The target is a DUF5348 domain-containing protein from Candidatus Hakubella thermalkaliphila.

Target sequence: MMREGVLRYDADLDRWCYDEGDARESLYCGEVIAVRITDHFLWGRVEMDRRRDWYCIFRGKNETVVTLRKGNWYPARMKD

Starting nanobody, numbered sequentially along the chain: EVQLVESGGGLVQAGGSLRLSCVASGIITDDNVMAWYRQPPGNERDWVATIYKRRTYYADSVKGRFTVSRDNAKNTLYLQMNSLEPEDTATYYCWDQSRNIWGQGTLVTVSS

Structure prediction before any mutation:
């Protein structure tokens, strides 16, 4: 079943979370998530680098890497 | 060029209620992520509440007391604030993430 929520930065935890309003889950590197950066959802995985910057790496022929901006809330979907 | 205008702020006694409005000069849809932030005097701007589609999100300090909603037909975002406390005193700002625009703010003062 497809869950719907947002991918957002939790400053208290210093970590990106998947948040459905009534439930919030910290994300770990490698977790698969669909994220809407501009106008449609794309499937990818979340990753963190050594400087603790977080990215979404989208599937495709040439993996697209988008830096997650702490002030942004990204519409997101996860599978159960 | 879209603008956001907040209103409804004022002076209220602790325990009271206020309803803030944020009117957009352009179209709001359910796909827009919109939020309320507040800036207490002498402090940084803090997140209060966010709305996306039918989902609402709240800072722990306001859960159960504040309700965010929107009326897309009126291009308006609302914040219903109940059981107000002096710590809620701040300038409240409306934010439209897709356009990355902020309103000018509306001052809420809660007296003990």
């Amino acid at each position: 079943m497809m869950r719907e929520g947002v991918l957002r930065y939790d400053a208290d935890l210093d970590r990106w979370c998947y948040d459905e309003g009534d439930a919030r889950e910290s994300l770990y590197c490698g977790e698969v998530i669909a994220v809407r950066i501009t106008d449609h959802f794309l499937w990818g995985r979340v990753e963190m680098d050594r400087r603790r910057d977080w990215y979404c790496i989208f599937r495709g022929k040439n993996e697209t890497v988008v830096t997650l901006r702490k002030g942004n809330w990204y519409p997101a979907r996860m599978k159960d | 060029e879209v603008q956001l205008v907040e209103s409804g702020g004022g002076l209220v006694q602790a325990g009271g209620s206020l309803r803030l409005s944020c009117v957009a000069s352009g179209i709001i849809t359910d796909d827009n992520v919109m939020a309320w932030y507040r800036q207490p005097p002498g402090n940084e701007r803090d997140w209060v509440a966010t709305i996306y589609k039918r989902r609402t999100y709240y800072a722990d300090s306001v859960k159960g007391r504040f309700t965010v909603s929107r009326d897309n037909a009126k291009n308006t975002l609302y914040l219903q604030m109940n059981s107000l406390e002096p710590e809620d005193t701040a300038t409240y700002y409306c934010w439209d993430q897709s356009r990355n625009i902020w309103g000018q703010g509306t001052l809420v003062t809660v007296s003990s």

All structures and outcomes here come from comparing computed predictions, and none is measured.

## Candidate 1: Q97S

Q97S is predicted to leave the complex about as stable as before. In CDR3, Gln97 packs against target Asn72 and Trp73 and hydrogen-bonds to the Trp73 backbone. The shorter serine keeps the bond but loses the packing, while binder Trp95 comes to rest on Trp73, perhaps compensating. The starting sequence remains the working design.

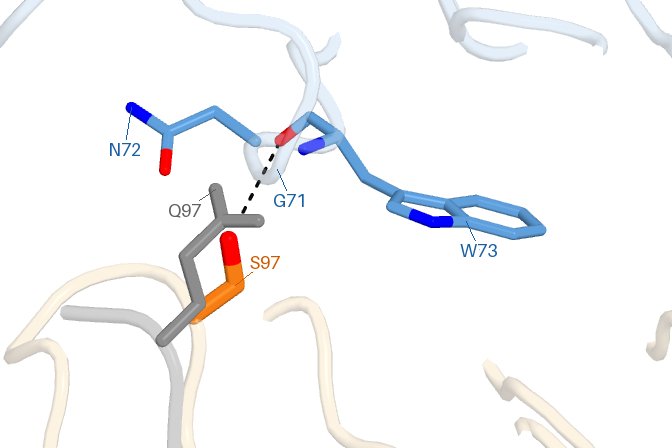
Q97S beside target Asn72 and Trp73, with the old side chain gray, the new one orange and target residues blue. Dashes in these pictures mark polar contacts in a single prediction; only those that persist from model to model count as bonds in the text.

## Candidate 2: Y57L

Y57L is predicted to destabilize the complex severely, and is dropped. Tyr57 in CDR2 lies across target Val6, Asp19, Glu20, Gly21 and Trp73, and hydrogen-bonds to the Asp19 backbone. The leucine variant cannot be placed with confidence. Leucine is hydrophobic too, but probably cannot cover this patch as a flat ring does.

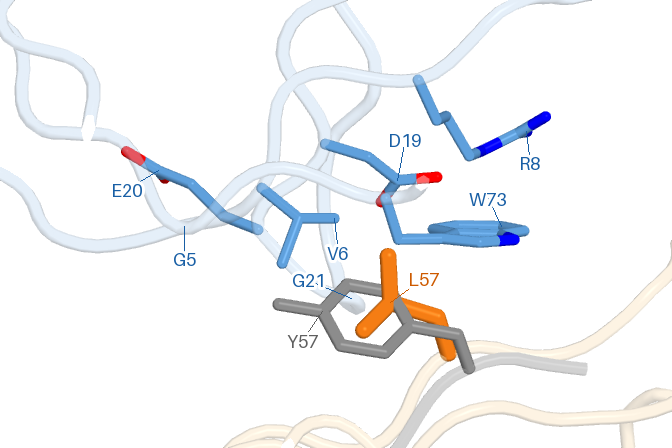
Y57L with target Val6, Asp19, Glu20, Gly21 and Trp73.

## Candidate 3: D31R

With D31R, predicted stability hardly moves. Asp31 in CDR1 holds target Arg36 through a salt bridge and a hydrogen bond from its own backbone. Arginine keeps the backbone bond, packs against Arg36 despite their like charges, and bonds to the backbone of target Asp39. Binder Lys53 also gains a salt bridge to target Glu4 while nearing the positive Arg77. These changes may cancel out, and Asp31 stays.

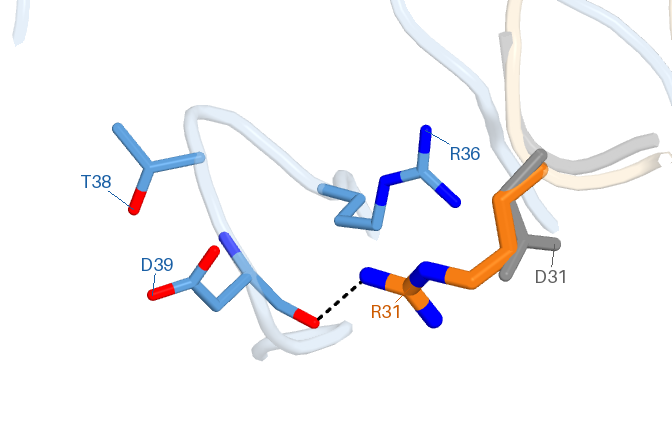
D31R near target Arg36, Thr38 and Asp39.

## Candidate 4: T50I

The mutation T50I is predicted to destabilize the complex and is not kept. Thr50 in CDR2 packs against target Trp73. Isoleucine could suit an aromatic neighbor, but it is larger and may crowd the ring. The variant's binding geometry is too uncertain to confirm this.

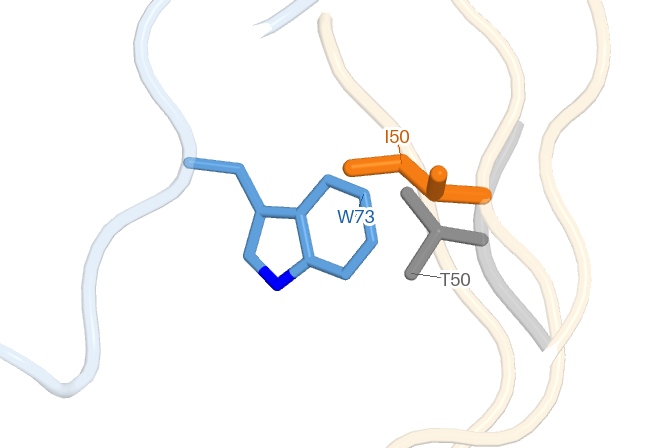
T50I next to target Trp73.

## Candidate 5: Y52K

A less stable complex is predicted for Y52K. Tyr52 in CDR2 rests on target Val6 and Pro75, both nonpolar, whereas the lysine variant finds no reliable arrangement. A flexible, charged chain is probably a poor substitute for a ring on this surface, so tyrosine remains.

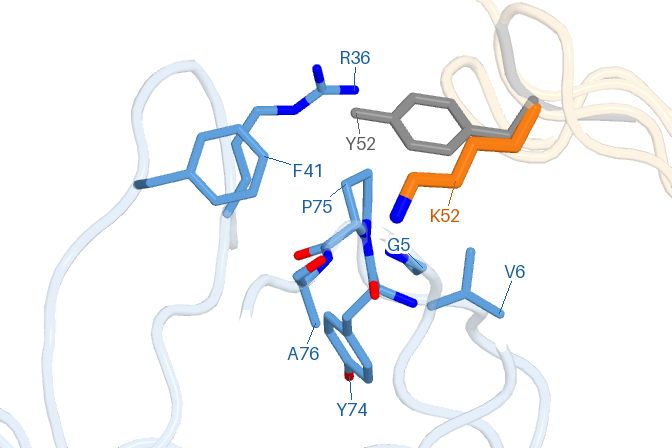
Y52K, laid onto the earlier design's pose, near target Val6 and Pro75.

## Candidate 6: K53N

K53N has no appreciable predicted effect on stability. Lys53 in CDR2 packs against target Glu4, and asparagine hydrogen-bonds to it instead. A neutral polar contact seems to serve about as well as the long, positive side chain. The working design keeps lysine.

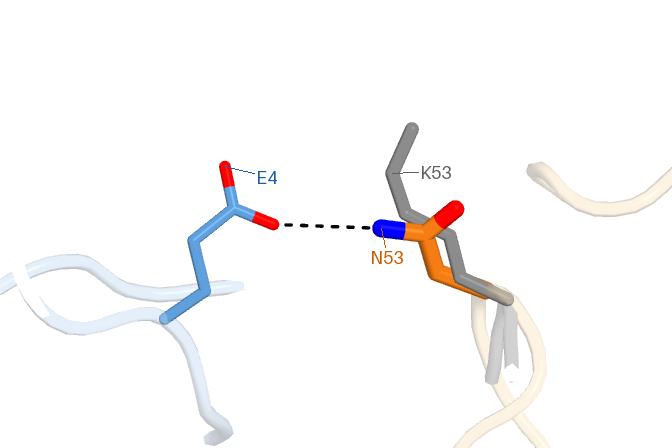
K53N beside target Glu4.

## Candidate 7: D31G

The complex is predicted to be about equally stable with D31G, which is set aside. Removing the side chain ends the salt bridge to target Arg36, but the backbone hydrogen bond survives. Binder Lys53 again pairs with target Glu4 and approaches Arg77. The backbone may be what matters most at position 31.

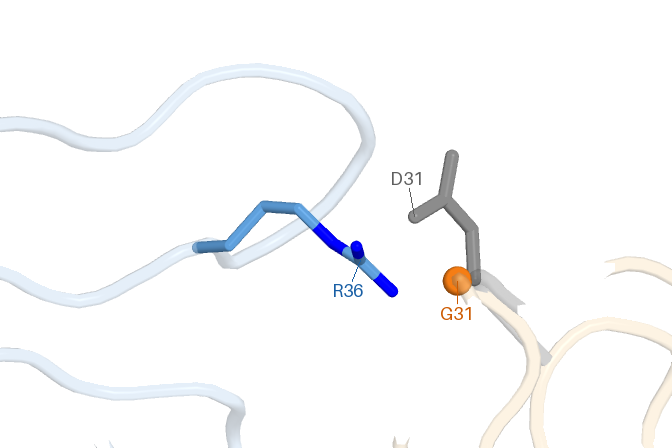
D31G beside target Arg36.

## Candidate 8: Y57P

Y57P is predicted to destabilize the complex greatly and is discarded. No dependable pose emerges to compare with tyrosine's broad contact, which spans target Val6, Asp19 to Gly21 and Trp73. Proline has little reach and no aromatic face, and it may also distort the binder's backbone.

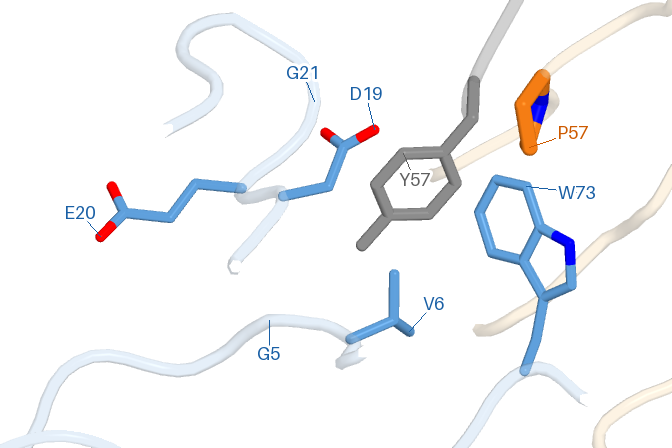
Y57P with target Val6, Asp19, Glu20, Gly21 and Trp73.

## Candidate 9: D31N

D31N is predicted neither to stabilize nor to destabilize the complex noticeably. Asparagine resembles aspartate without the charge, so the salt bridge to target Arg36 goes while the backbone bond holds. Binder Lys53 once more bridges to target Glu4 near Arg77, possibly offsetting the loss. The mutation is not adopted.

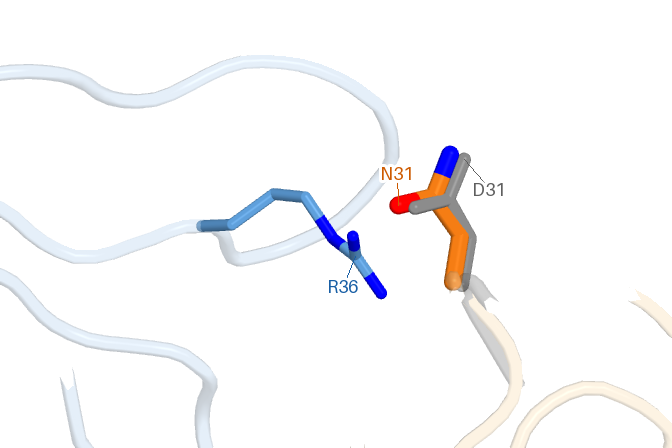
D31N beside target Arg36.

## Candidate 10: V33A

For V33A, the prediction is a sharp destabilization of the complex. Val33 in CDR1 packs against target Trp73 and Pro75, and with alanine the binder's placement becomes uncertain. Trimming valine's branches likely leaves a gap against these rings. Valine is retained.

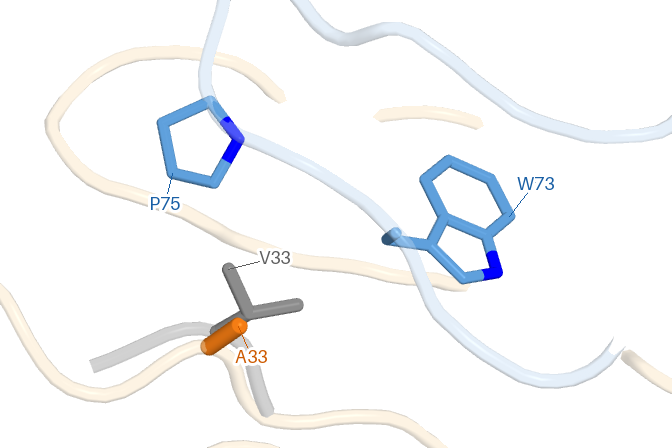
V33A, laid onto the earlier design's pose, with target Trp73 and Pro75.

## Candidate 11: R55D

R55D is predicted to destabilize the complex, so it is left out. Arg55 in CDR2 hydrogen-bonds to the backbones of target Glu4 and Glu20 and packs along Glu20. The aspartate variant gives no trustworthy pose, but a negative charge between these glutamates would plausibly be repelled.

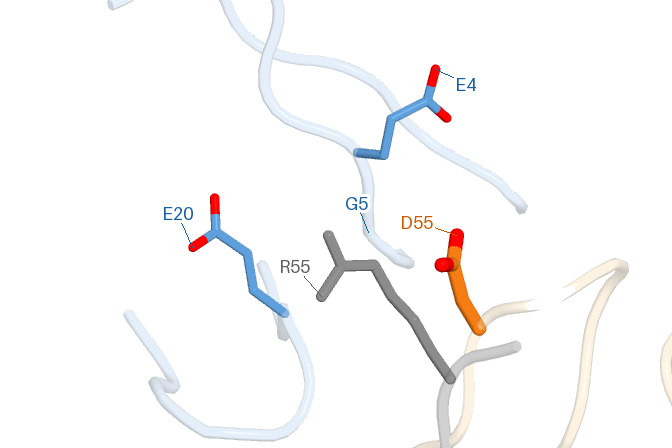
R55D near target Glu4, Gly5 and Glu20.

## Candidate 12: T50V

T50V is predicted to stabilize the complex and enters the working design. Valine packs against target Trp73 just as threonine does, and the only new contact brings binder Lys53 near the like-charged target Arg77, so the contacts alone do not explain the gain. Swapping a hydroxyl for a methyl probably gives the ring a more hydrophobic partner without isoleucine's extra bulk.

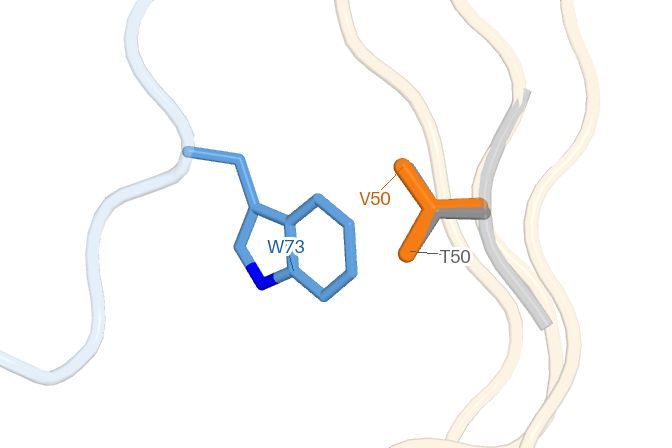
T50V next to target Trp73.

## Candidate 13: R55I

Adding R55I is predicted to stabilize the complex further, and it is carried forward. Arginine's hydrogen bonds to the backbones of target Glu4 and Glu20 disappear, and isoleucine only grazes Glu4, Gly5, Glu20 and Gly21. The contacts offer no clear reason for the improvement. Isoleucine may favor the binder's local strand shape while avoiding the repulsion suspected for aspartate.

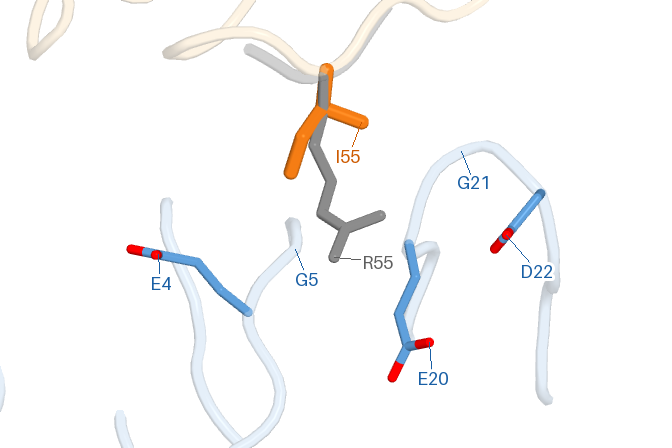
R55I near target Glu4, Gly5, Glu20 and Gly21.

## Candidate 14: D31Y

D31Y leaves predicted stability essentially unchanged and is not taken up. In the working design, Asp31 now holds target Arg36 only through its backbone bond. Tyrosine preserves this and adds packing on Arg36 and Phe41, while binder Tyr52 gains contact with target Gly5. Even this extra coverage appears to matter little.

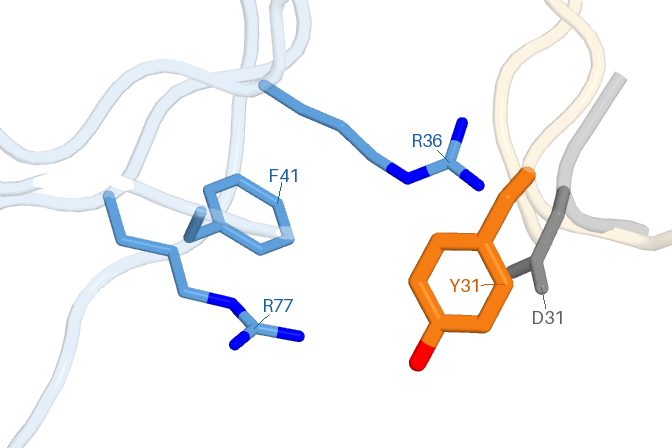
D31Y with target Arg36, Phe41 and Arg77.

## Candidate 15: Y57F

A more stable complex is predicted with Y57F, which joins the working design. Phenylalanine keeps the ring's packing on target Val6, Asp19, Gly21 and Trp73 but gives up the hydrogen bond to the Asp19 backbone. Together with the leucine and proline results, this suggests that the ring is what counts. The hydroxyl may cost more to strip of water than its bond repays.

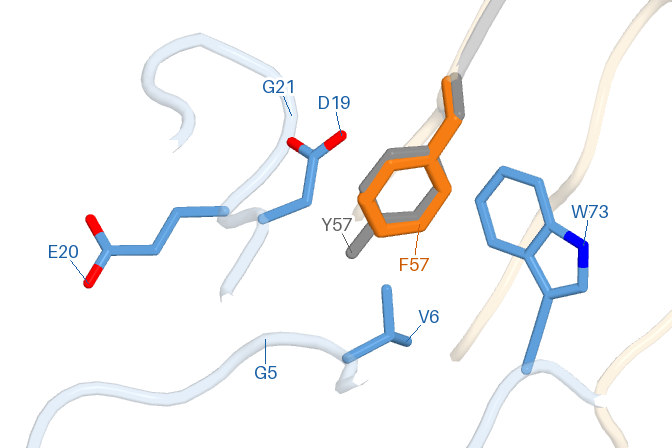
Y57F with target Val6, Asp19, Gly21 and Trp73.

## Candidate 16: Y52F

Y52F is predicted to destabilize the complex and is not retained. By this stage Tyr52 hydrogen-bonds to target Glu4 as well as packing on Glu4, Val6 and Pro75. Phenylalanine keeps the packing and loses the bond. Unlike the hydroxyl at position 57, this one has a charged partner, which may explain why it is worth keeping.

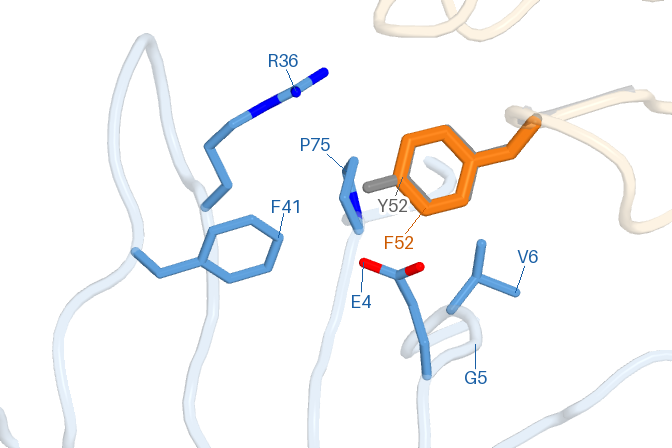
Y52F with target Glu4, Val6 and Pro75.

## The final design and the target's preferences

The best design overall is T50V+R55I+Y57F. Its modelled interface is confident, and the mutations together are predicted to stabilize the complex greatly relative to the start.

Final sequence: EVQLVESGGGLVQAGGSLRLSCVASGIITDDNVMAWYRQPPGNERDWVAVIYKRITFYADSVKGRFTVSRDNAKNTLYLQMNSLEPEDTATYYCWDQSRNIWGQGTLVTVSS

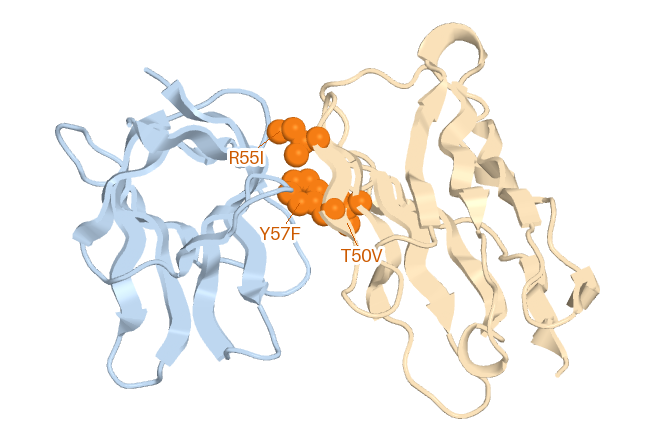
The whole final complex, with the target pale blue, the binder pale orange and the mutated side chains as orange spheres.

The predictions favor close nonpolar packing on target Val6, Trp73 and Pro75. Binder position 57 needs an aromatic ring, preferably phenylalanine, while position 52 prefers tyrosine, which covers Val6 and Pro75 and bonds to Glu4. Valine suits position 33, against Pro75, and position 50, which meets Trp73 alongside framework Trp47. At position 55, an uncharged isoleucine does best among the residues tried, despite making little contact.

The polar contacts at binder positions 31, 53 and 97 look more forgiving. Every residue tried at position 31 keeps the backbone bond to target Arg36. Lysine or asparagine at 53 can engage Glu4, and glutamine or serine at 97 can bond to the Trp73 backbone. Like charges remain close between binder Lys53 and target Arg77, and between binder Asp60 and target Asp12, with no evidence that relieving them would help.

The predictions argue against losing the ring at 52 or 57, removing the hydroxyl at 52, shrinking Val33, enlarging position 50 to isoleucine, or placing a negative charge at 55 between the target's glutamates.